A minibinder for a bacterial DUF192 domain-containing protein

Target: MTMRFDAVVSVRFLQSAEGGRRTDIVGQVYACPLFVAGRVFACRVLLQEGRAVLGESYELPVAFLFPEDALAVANVGEGVSLWEGRTIARGRILRVAWRRLQE

Starting binder: NPPPPSLPFSDDSEDFREVLRRLVLNLRKHPKFGEEVREMLRDMLENYEDNFDESGEDREALELFEEAFREFLNQ

The predicted pose of the binder on its target:
């Protein structure tokens, strides 16, 4: 199964003591709000290892629910956060993929 | 009259209500809410439920999350 992605982010998942999740994430796809440039966008991230361990860093492909809105402000180097009721990961945009608009 | 809301906040984090408000506003920019929007919201709620205990703070945050999305679906 291959998920199309719009960007790649580099993030570290916060430890529980830092205010992050209580447990590791398990699954190949994780849906969450993503903050960038003072705005929030719904997205799915691809966990290629099938999990994200608290305290560890990952380069994650991201697919936004509405890519046009998010990519209008998602520039390389911009700080990002993943959120689940509170910040659960912090990092930055590494790459933005080309978009192809059909109709 | 509305009851005072109770949220699991961090002083150094974005206000939970403000985050939900911003997310809701972004989703409303797409007046055609389709199955993709519903499926995304369901996935995020399931992730939220998988990672919290049933304490009052976590339950209240989940209820606010669900209510914000329900407002979208009723538009």
């Amino acid at each position: 199964m291959t998920m199309r992605f719009d960007a790649v982010v580099s993030v570290r998942f916060l430890q529980s003591a830092e205010g992050g999740r209580r447990t590791d994430i398990v699954g190949q796809v994780y849906a969450c709000p993503l903050f960038v440039a003072g705005r929030v966008f719904a997205c799915r991230v691809l966990l290629q290892e099938g999990r994200a361990v608290l305290g560890e860093s990952y380069e994650l492909p991201v697919a936004f629910l509405f890519p046009e809105d998010a990519l209008a402000v998602a520039n390389v180097g911009e700080g990002v956060s993943l959120w689940e009721g509170r910040t659960i990961a912090r990092g930055r945009i590494l790459r933005v993929a080309w978009r192809r608009l059909q109709e | 009259n509305p009851p005072p809301p109770s949220l699991p906040f961090s002083d150094d984090s974005e206000d939970f209500r403000e985050v939900l408000r911003r997310l809701v506003l972004n989703l409303r920019k797409h007046p055609k809410f389709g199955e993709e929007v519903r499926e995304m919201l369901r996935d995020m709620l399931e992730n939220y439920e998988d990672n919290f205990d049933e304490s009052g703070e976590d339950r209240e945050a989940l209820e606010l999350f669900e209510e914000a999305f329900r407002e979208f679906l009723n538009q």

The structures and binding effects described here, however plausible, are computed predictions rather than measurements.

The starting binder is the reference, and the first variant is p.Leu23Ser. The binder's Leu23, in helix 2, rests against the target's Val40 and Ala42. With this swap, the binder is predicted to bind less readily. No reliable pose emerges, but small, polar serine probably leaves this nonpolar patch poorly covered.

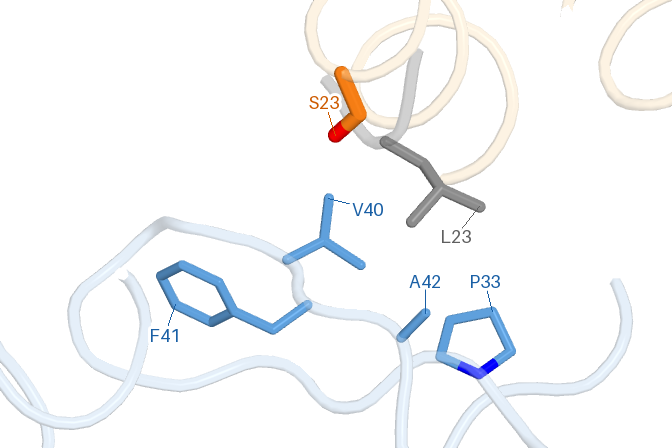
The p.Leu23Ser variant overlaid on the earlier pose, with the old side chain gray, the new one orange and target residues Pro33, Val40, Phe41 and Ala42 blue. Throughout, dashed lines are the polar contacts of just the one model drawn; the description keeps to bonds found in a majority of the models.

The swap p.Leu27His replaces a helix 2 leucine that contacts the target's Phe66. Once it is made, the binder is predicted to bind about as before, and the reference stays. The pose is uncertain, though histidine's ring might substitute for leucine beside an aromatic residue.

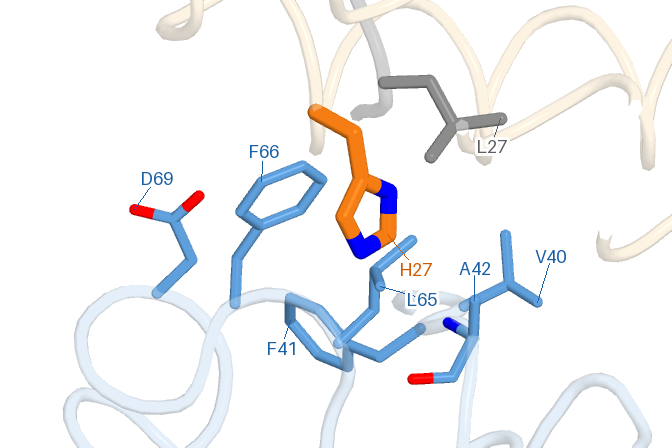
The p.Leu27His swap with target Phe41, Leu65 and Phe66.

Next, p.Met44Val and p.Asn51Gly come together in helix 3. Met44 lies on the target's Ala31, Cys32 and Pro33, while Asn51 touches target Arg21 and hydrogen-bonds to target Arg22 and Thr23. The variant shows reduced predicted binding. It has no dependable pose, and either valine's shorter reach or glycine's lack of a side chain could be responsible.

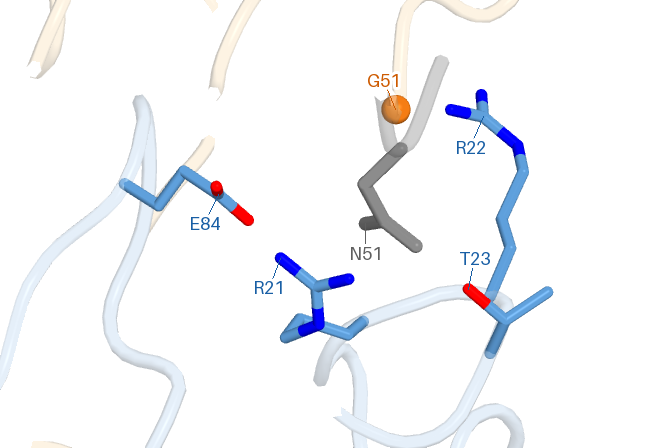
The p.Asn51Gly swap, overlaid on the earlier pose, with target Arg21, Arg22 and Thr23.

In helix 2, p.Asn26Gln lengthens a residue that touches the target's Phe41 and hydrogen-bonds to the backbone of target Val40. Where this swap is made, predicted affinity climbs, and the variant becomes the reference. Gln26 keeps the backbone bond but loses the Phe41 contact. Hydrogen bonds from binder Arg22 to target Gly38 and from binder Asn51 to target Thr23 also disappear, so the contacts do not explain the gain.

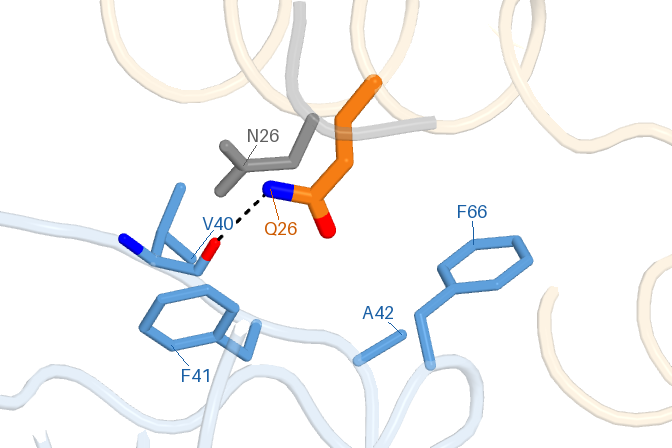
The p.Asn26Gln swap with target Val40 and Phe41.

The next variant pairs p.Leu23Val with p.Asn51Glu. Leu23 now sits on the target's Pro33 and Val40, and Asn51 touches target Arg21 and bonds to the backbone of target Arg22. The prediction: a worse binder. With no trustworthy pose, the cause could be valine's smaller size, glutamate's length and charge, or both.

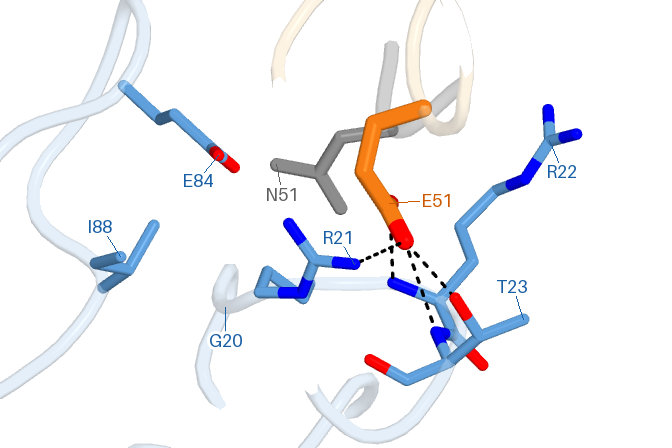
The p.Asn51Glu swap with target Arg21, Arg22 and Glu84.

The swap p.Leu23Arg changes the same leucine on target Pro33 and Val40. The binder is now predicted to bind far less readily. The pose is unresolved, but burying a long, charged side chain against nonpolar residues is probably costly.

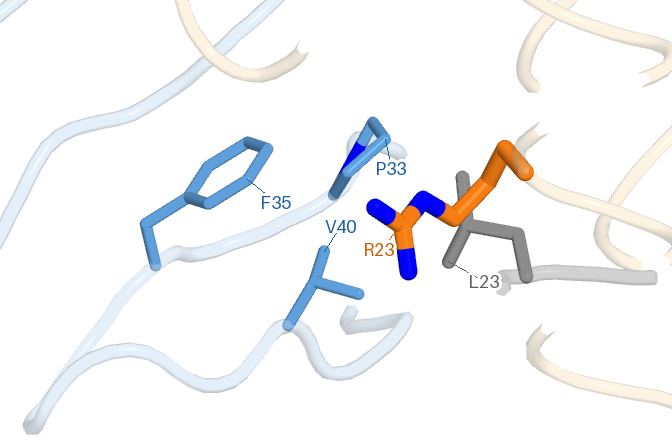
The p.Leu23Arg swap with target Pro33, Phe35 and Val40.

In helix 3, p.Asp50Leu replaces an aspartate that only grazes the target's Thr23. With leucine in place, the binder is expected to bind much more loosely. No clear pose results, and so faint a contact does not explain the drop.

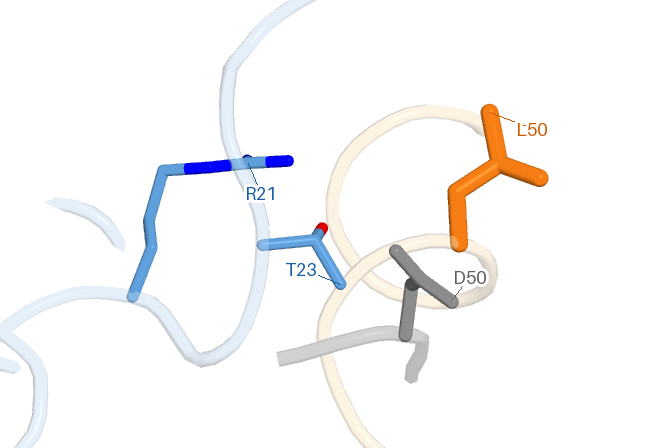
The p.Asp50Leu swap with target Arg21 and Thr23.

Another variant combines p.Phe9Asn and p.Tyr48Asn. Phe9, in helix 1, brushes the target's Phe35 and Gly38, while Tyr48, in helix 3, leans on target Glu84 and Gly85. This variant shows sharply reduced predicted binding and no settled pose. Losing either ring might weaken packing at the interface or within the binder.

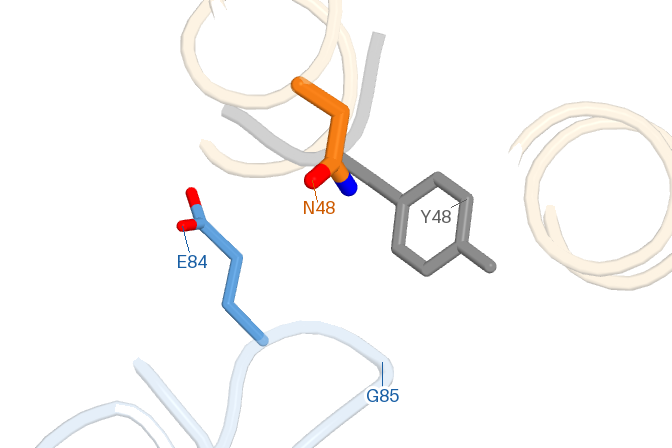
The p.Tyr48Asn swap with target Glu84 and Gly85.

The swap p.Asp53Phe alters a loop residue lightly touching the target's Arg22. Here, predicted affinity slips. The pose is unclear, but removing a negative charge near that arginine may cost some attraction.

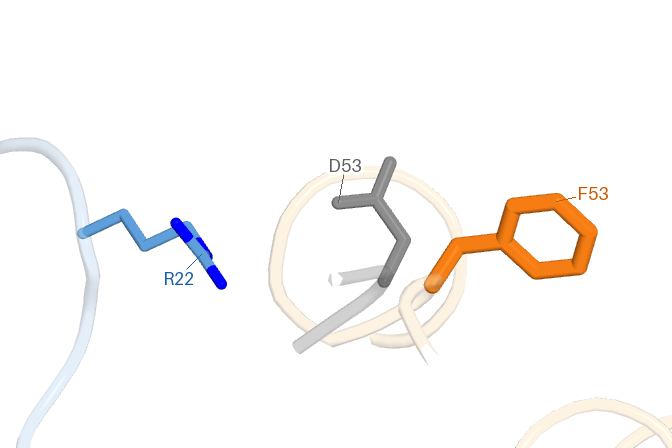
The p.Asp53Phe swap with target Arg22.

In helix 3, p.Glu36Tyr replaces a glutamate in marginal contact with the target's Arg44 and Leu65. The computed result: a much worse binder. No pose is firm enough to show why, though a bulky neutral ring may suit the neighboring arginine less than an acid does.

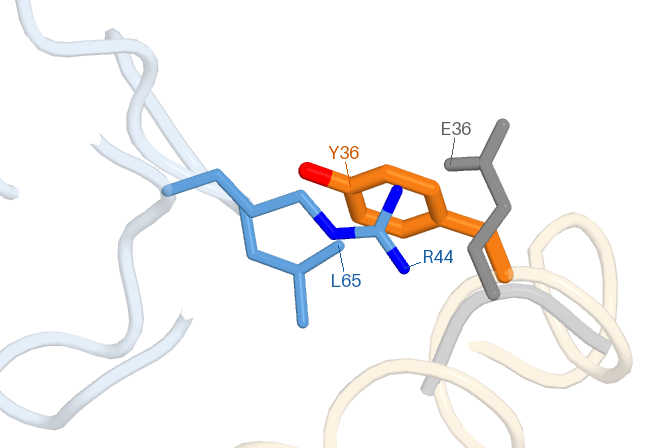
The p.Glu36Tyr swap with target Arg44 and Leu65.

The swaps p.Asn47Arg and p.Tyr48Gln change helix 3 neighbors that rest on the target's Tyr30 and on its Glu84 and Gly85, respectively. Carrying both, the binder is predicted to bind far less readily. Without a reliable pose, crowding by arginine and loss of the tyrosine ring are both possible causes.

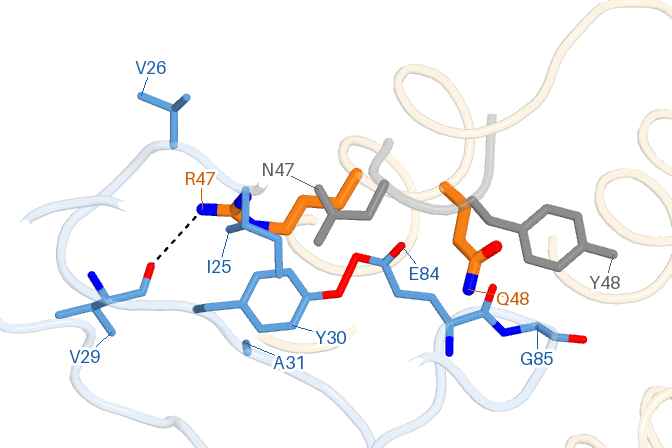
The p.Asn47Arg and p.Tyr48Gln swaps with target Tyr30, Ala31, Glu84 and Gly85.

On its own, p.Asn51His replaces the asparagine that touches target Arg21 and bonds to the backbone of target Arg22. Once it is made, the modelled binder holds the target more loosely. The pose is doubtful, but a ring may not reproduce the small amide's hydrogen-bond geometry.

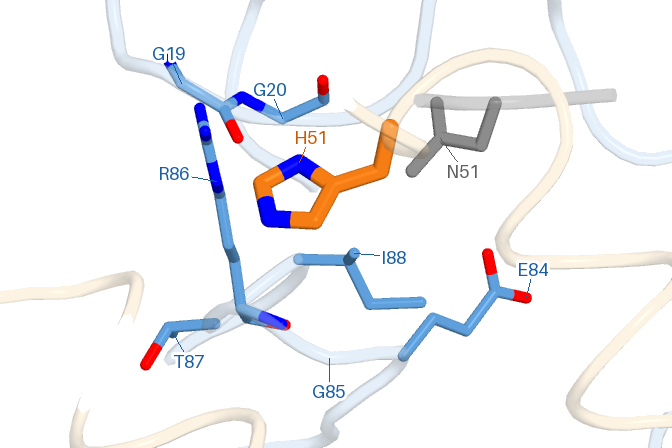
The p.Asn51His variant overlaid on the earlier pose, with target Gly19, Gly20, Glu84 and Arg86.

The swap p.Phe52Asp changes a loop residue lying against the target's Glu84 and Arg86. The variant shows greatly reduced predicted binding. It yields no convincing pose, though aspartate presumably gives up the ring's packing and brings a like charge toward Glu84.

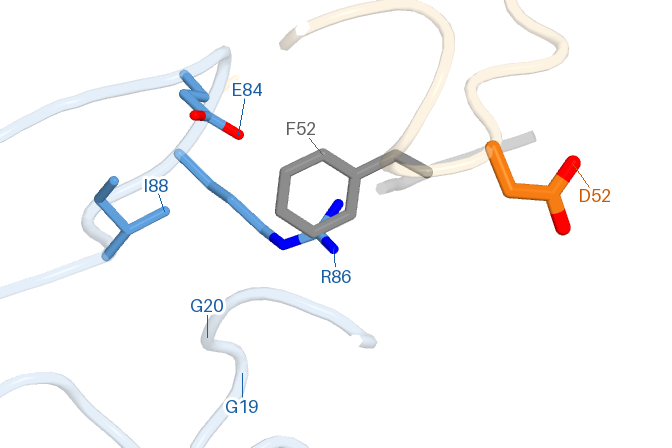
The p.Phe52Asp swap with target Glu84 and Arg86.

In helix 3, p.Met40Trp enlarges a residue that contacts the target's Ala42, Cys43 and Leu65. Where this swap is made, predicted affinity climbs steeply, and the variant becomes the reference, retaining Gln26. Trp40 spans target Ala31, Cys32, Pro33, Ala42, Arg44 and Leu65 and hydrogen-bonds to the backbone of Cys43. Its broad indole probably fills this largely nonpolar site better while supplying an NH donor. Elsewhere, binder Met44 leaves target Cys32 and Pro33, binder Asn51 regains its bond to target Thr23, and binder Phe65 meets target Trp83.

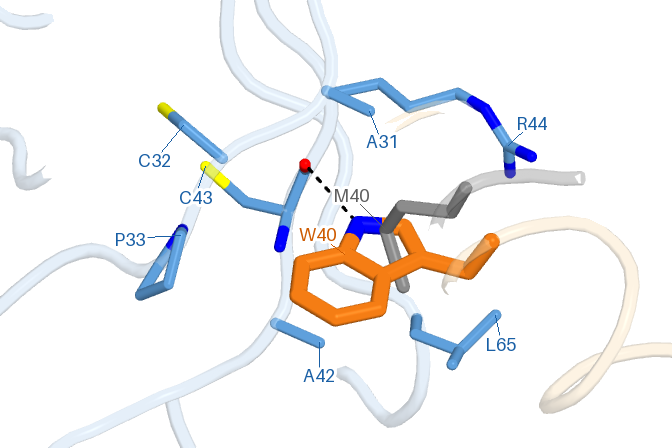
The p.Met40Trp swap with target Ala31, Cys32, Pro33, Ala42, Cys43, Arg44 and Leu65.

The swap p.Tyr48Met replaces the tyrosine that now rests on the target's Glu84. The prediction: essentially no change in binding, so the reference keeps tyrosine. Met48 holds the same contact, suggesting that a sizable nonpolar side chain suffices. Binder Met44 moves from target Ala31 to Pro33, and binder Phe65 leaves target Trp83.

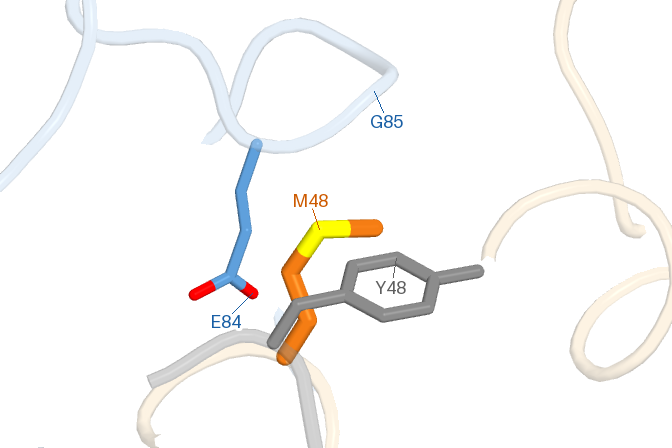
The p.Tyr48Met swap with target Glu84 and Gly85.

Next, p.Gln26Met accompanies p.Met44Phe. In the reference, Gln26 contacts the target's Phe41 and Asp69, and Met44 contacts target Ala31. The binder is now predicted to bind more readily, and both swaps enter the reference. Met26 keeps both of glutamine's partners and adds target Phe66. Phe44 trades Ala31 for target Pro33, Trp83 and Glu84, while binder Leu20 loses touch with Trp83. Better packing against aromatic residues is a likely reason, though neither swap can be credited alone.

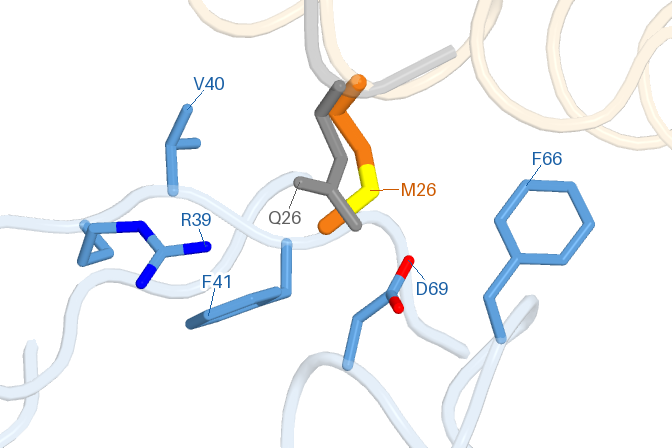
The p.Gln26Met swap with target Phe41, Phe66 and Asp69.

The swap p.Trp40Phe shrinks the ring that covers target Ala31, Cys32, Pro33, Ala42, Arg44 and Leu65 and bonds to the Cys43 backbone. Once it is made, the binder is expected to bind much more loosely. Phe40 loses Pro33, Arg44 and the hydrogen bond, suggesting that aromatic character needs tryptophan's size or NH donor as well. Binder Leu20 regains target Trp83, but binder Asp58 loses its salt bridge to target Arg22.

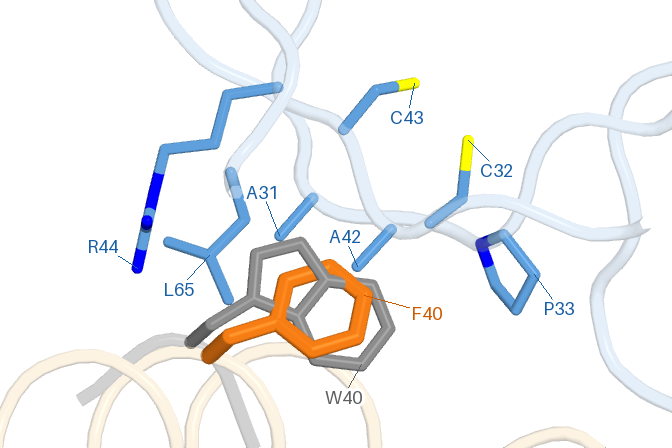
The p.Trp40Phe swap with target Pro33, Ala42, Cys43 and Arg44.

Another variant joins p.Arg22Thr and p.Asn51Asp. The binder's Arg22, in helix 2, again bonds to the backbone of target Gly38, while Asn51 touches target Arg21 and hydrogen-bonds to target Arg22 and Thr23. The variant shows greatly reduced predicted binding. The pose shifts, with binder Thr22 resting on target Val40 and binder Val37 leaving target Phe66. Asp51 forms salt bridges with target Arg22 and Arg86 but also approaches the like-charged Glu84. The new bridges apparently cannot offset the lost hydrogen bonds and that repulsion, although the two swaps' effects cannot be separated.

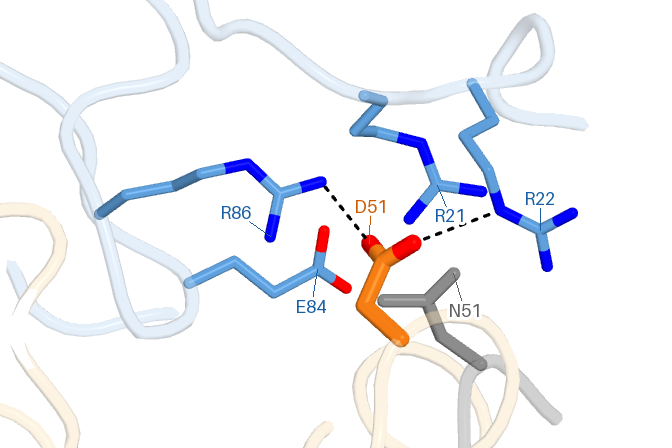
The p.Asn51Asp swap, with the old binder overlaid on the new pose, beside target Arg21, Arg22, Glu84 and Arg86.

The best design carries p.Asn26Met, p.Met40Trp and p.Met44Phe. It is predicted to bind far better than the starting binder, with a confidently modelled interface.

Final binder: NPPPPSLPFSDDSEDFREVLRRLVLMLRKHPKFGEEVREWLRDFLENYEDNFDESGEDREALELFEEAFREFLNQ

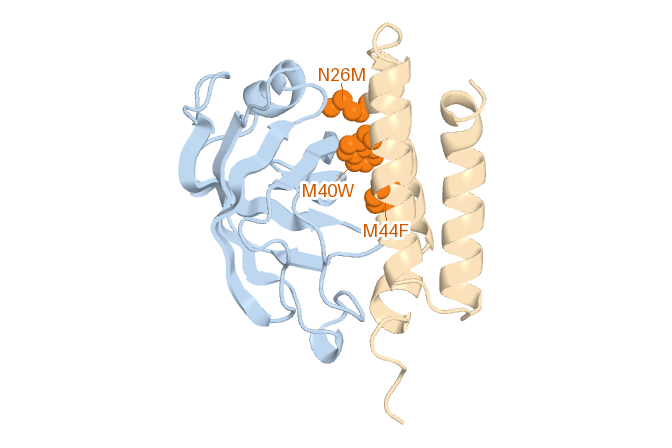
The final complex, with the target pale blue, the binder pale orange and side chains that differ from the start as orange spheres.

The predictions favor a nonpolar center anchored by tryptophan at binder position 40, which covers the target's strands and bonds to its Cys43 backbone. Around it, they favor Leu23 on target Pro33 and, as a pair, Met26 on target Phe41 and Phe66 with Phe44 on target Pro33 and Trp83. Binder Phe16 and Val19 also cover Trp83. Position 48 accepts tyrosine or methionine, and position 27 appears to tolerate histidine.

At the polar edges, the predictions favor Asn51 for hydrogen bonds to the target's Arg22 and Thr23, and acidic residues facing its arginines: binder Asp43 for Arg44, and Asp53 and Asp58 for Arg22. They disfavor serine or arginine at binder position 23, phenylalanine at 40, histidine at 51 and aspartate in place of Phe52. They also disfavor trading binder Glu36, Asp50 or Asp53 for bulky hydrophobic residues, even where the original contact looks faint.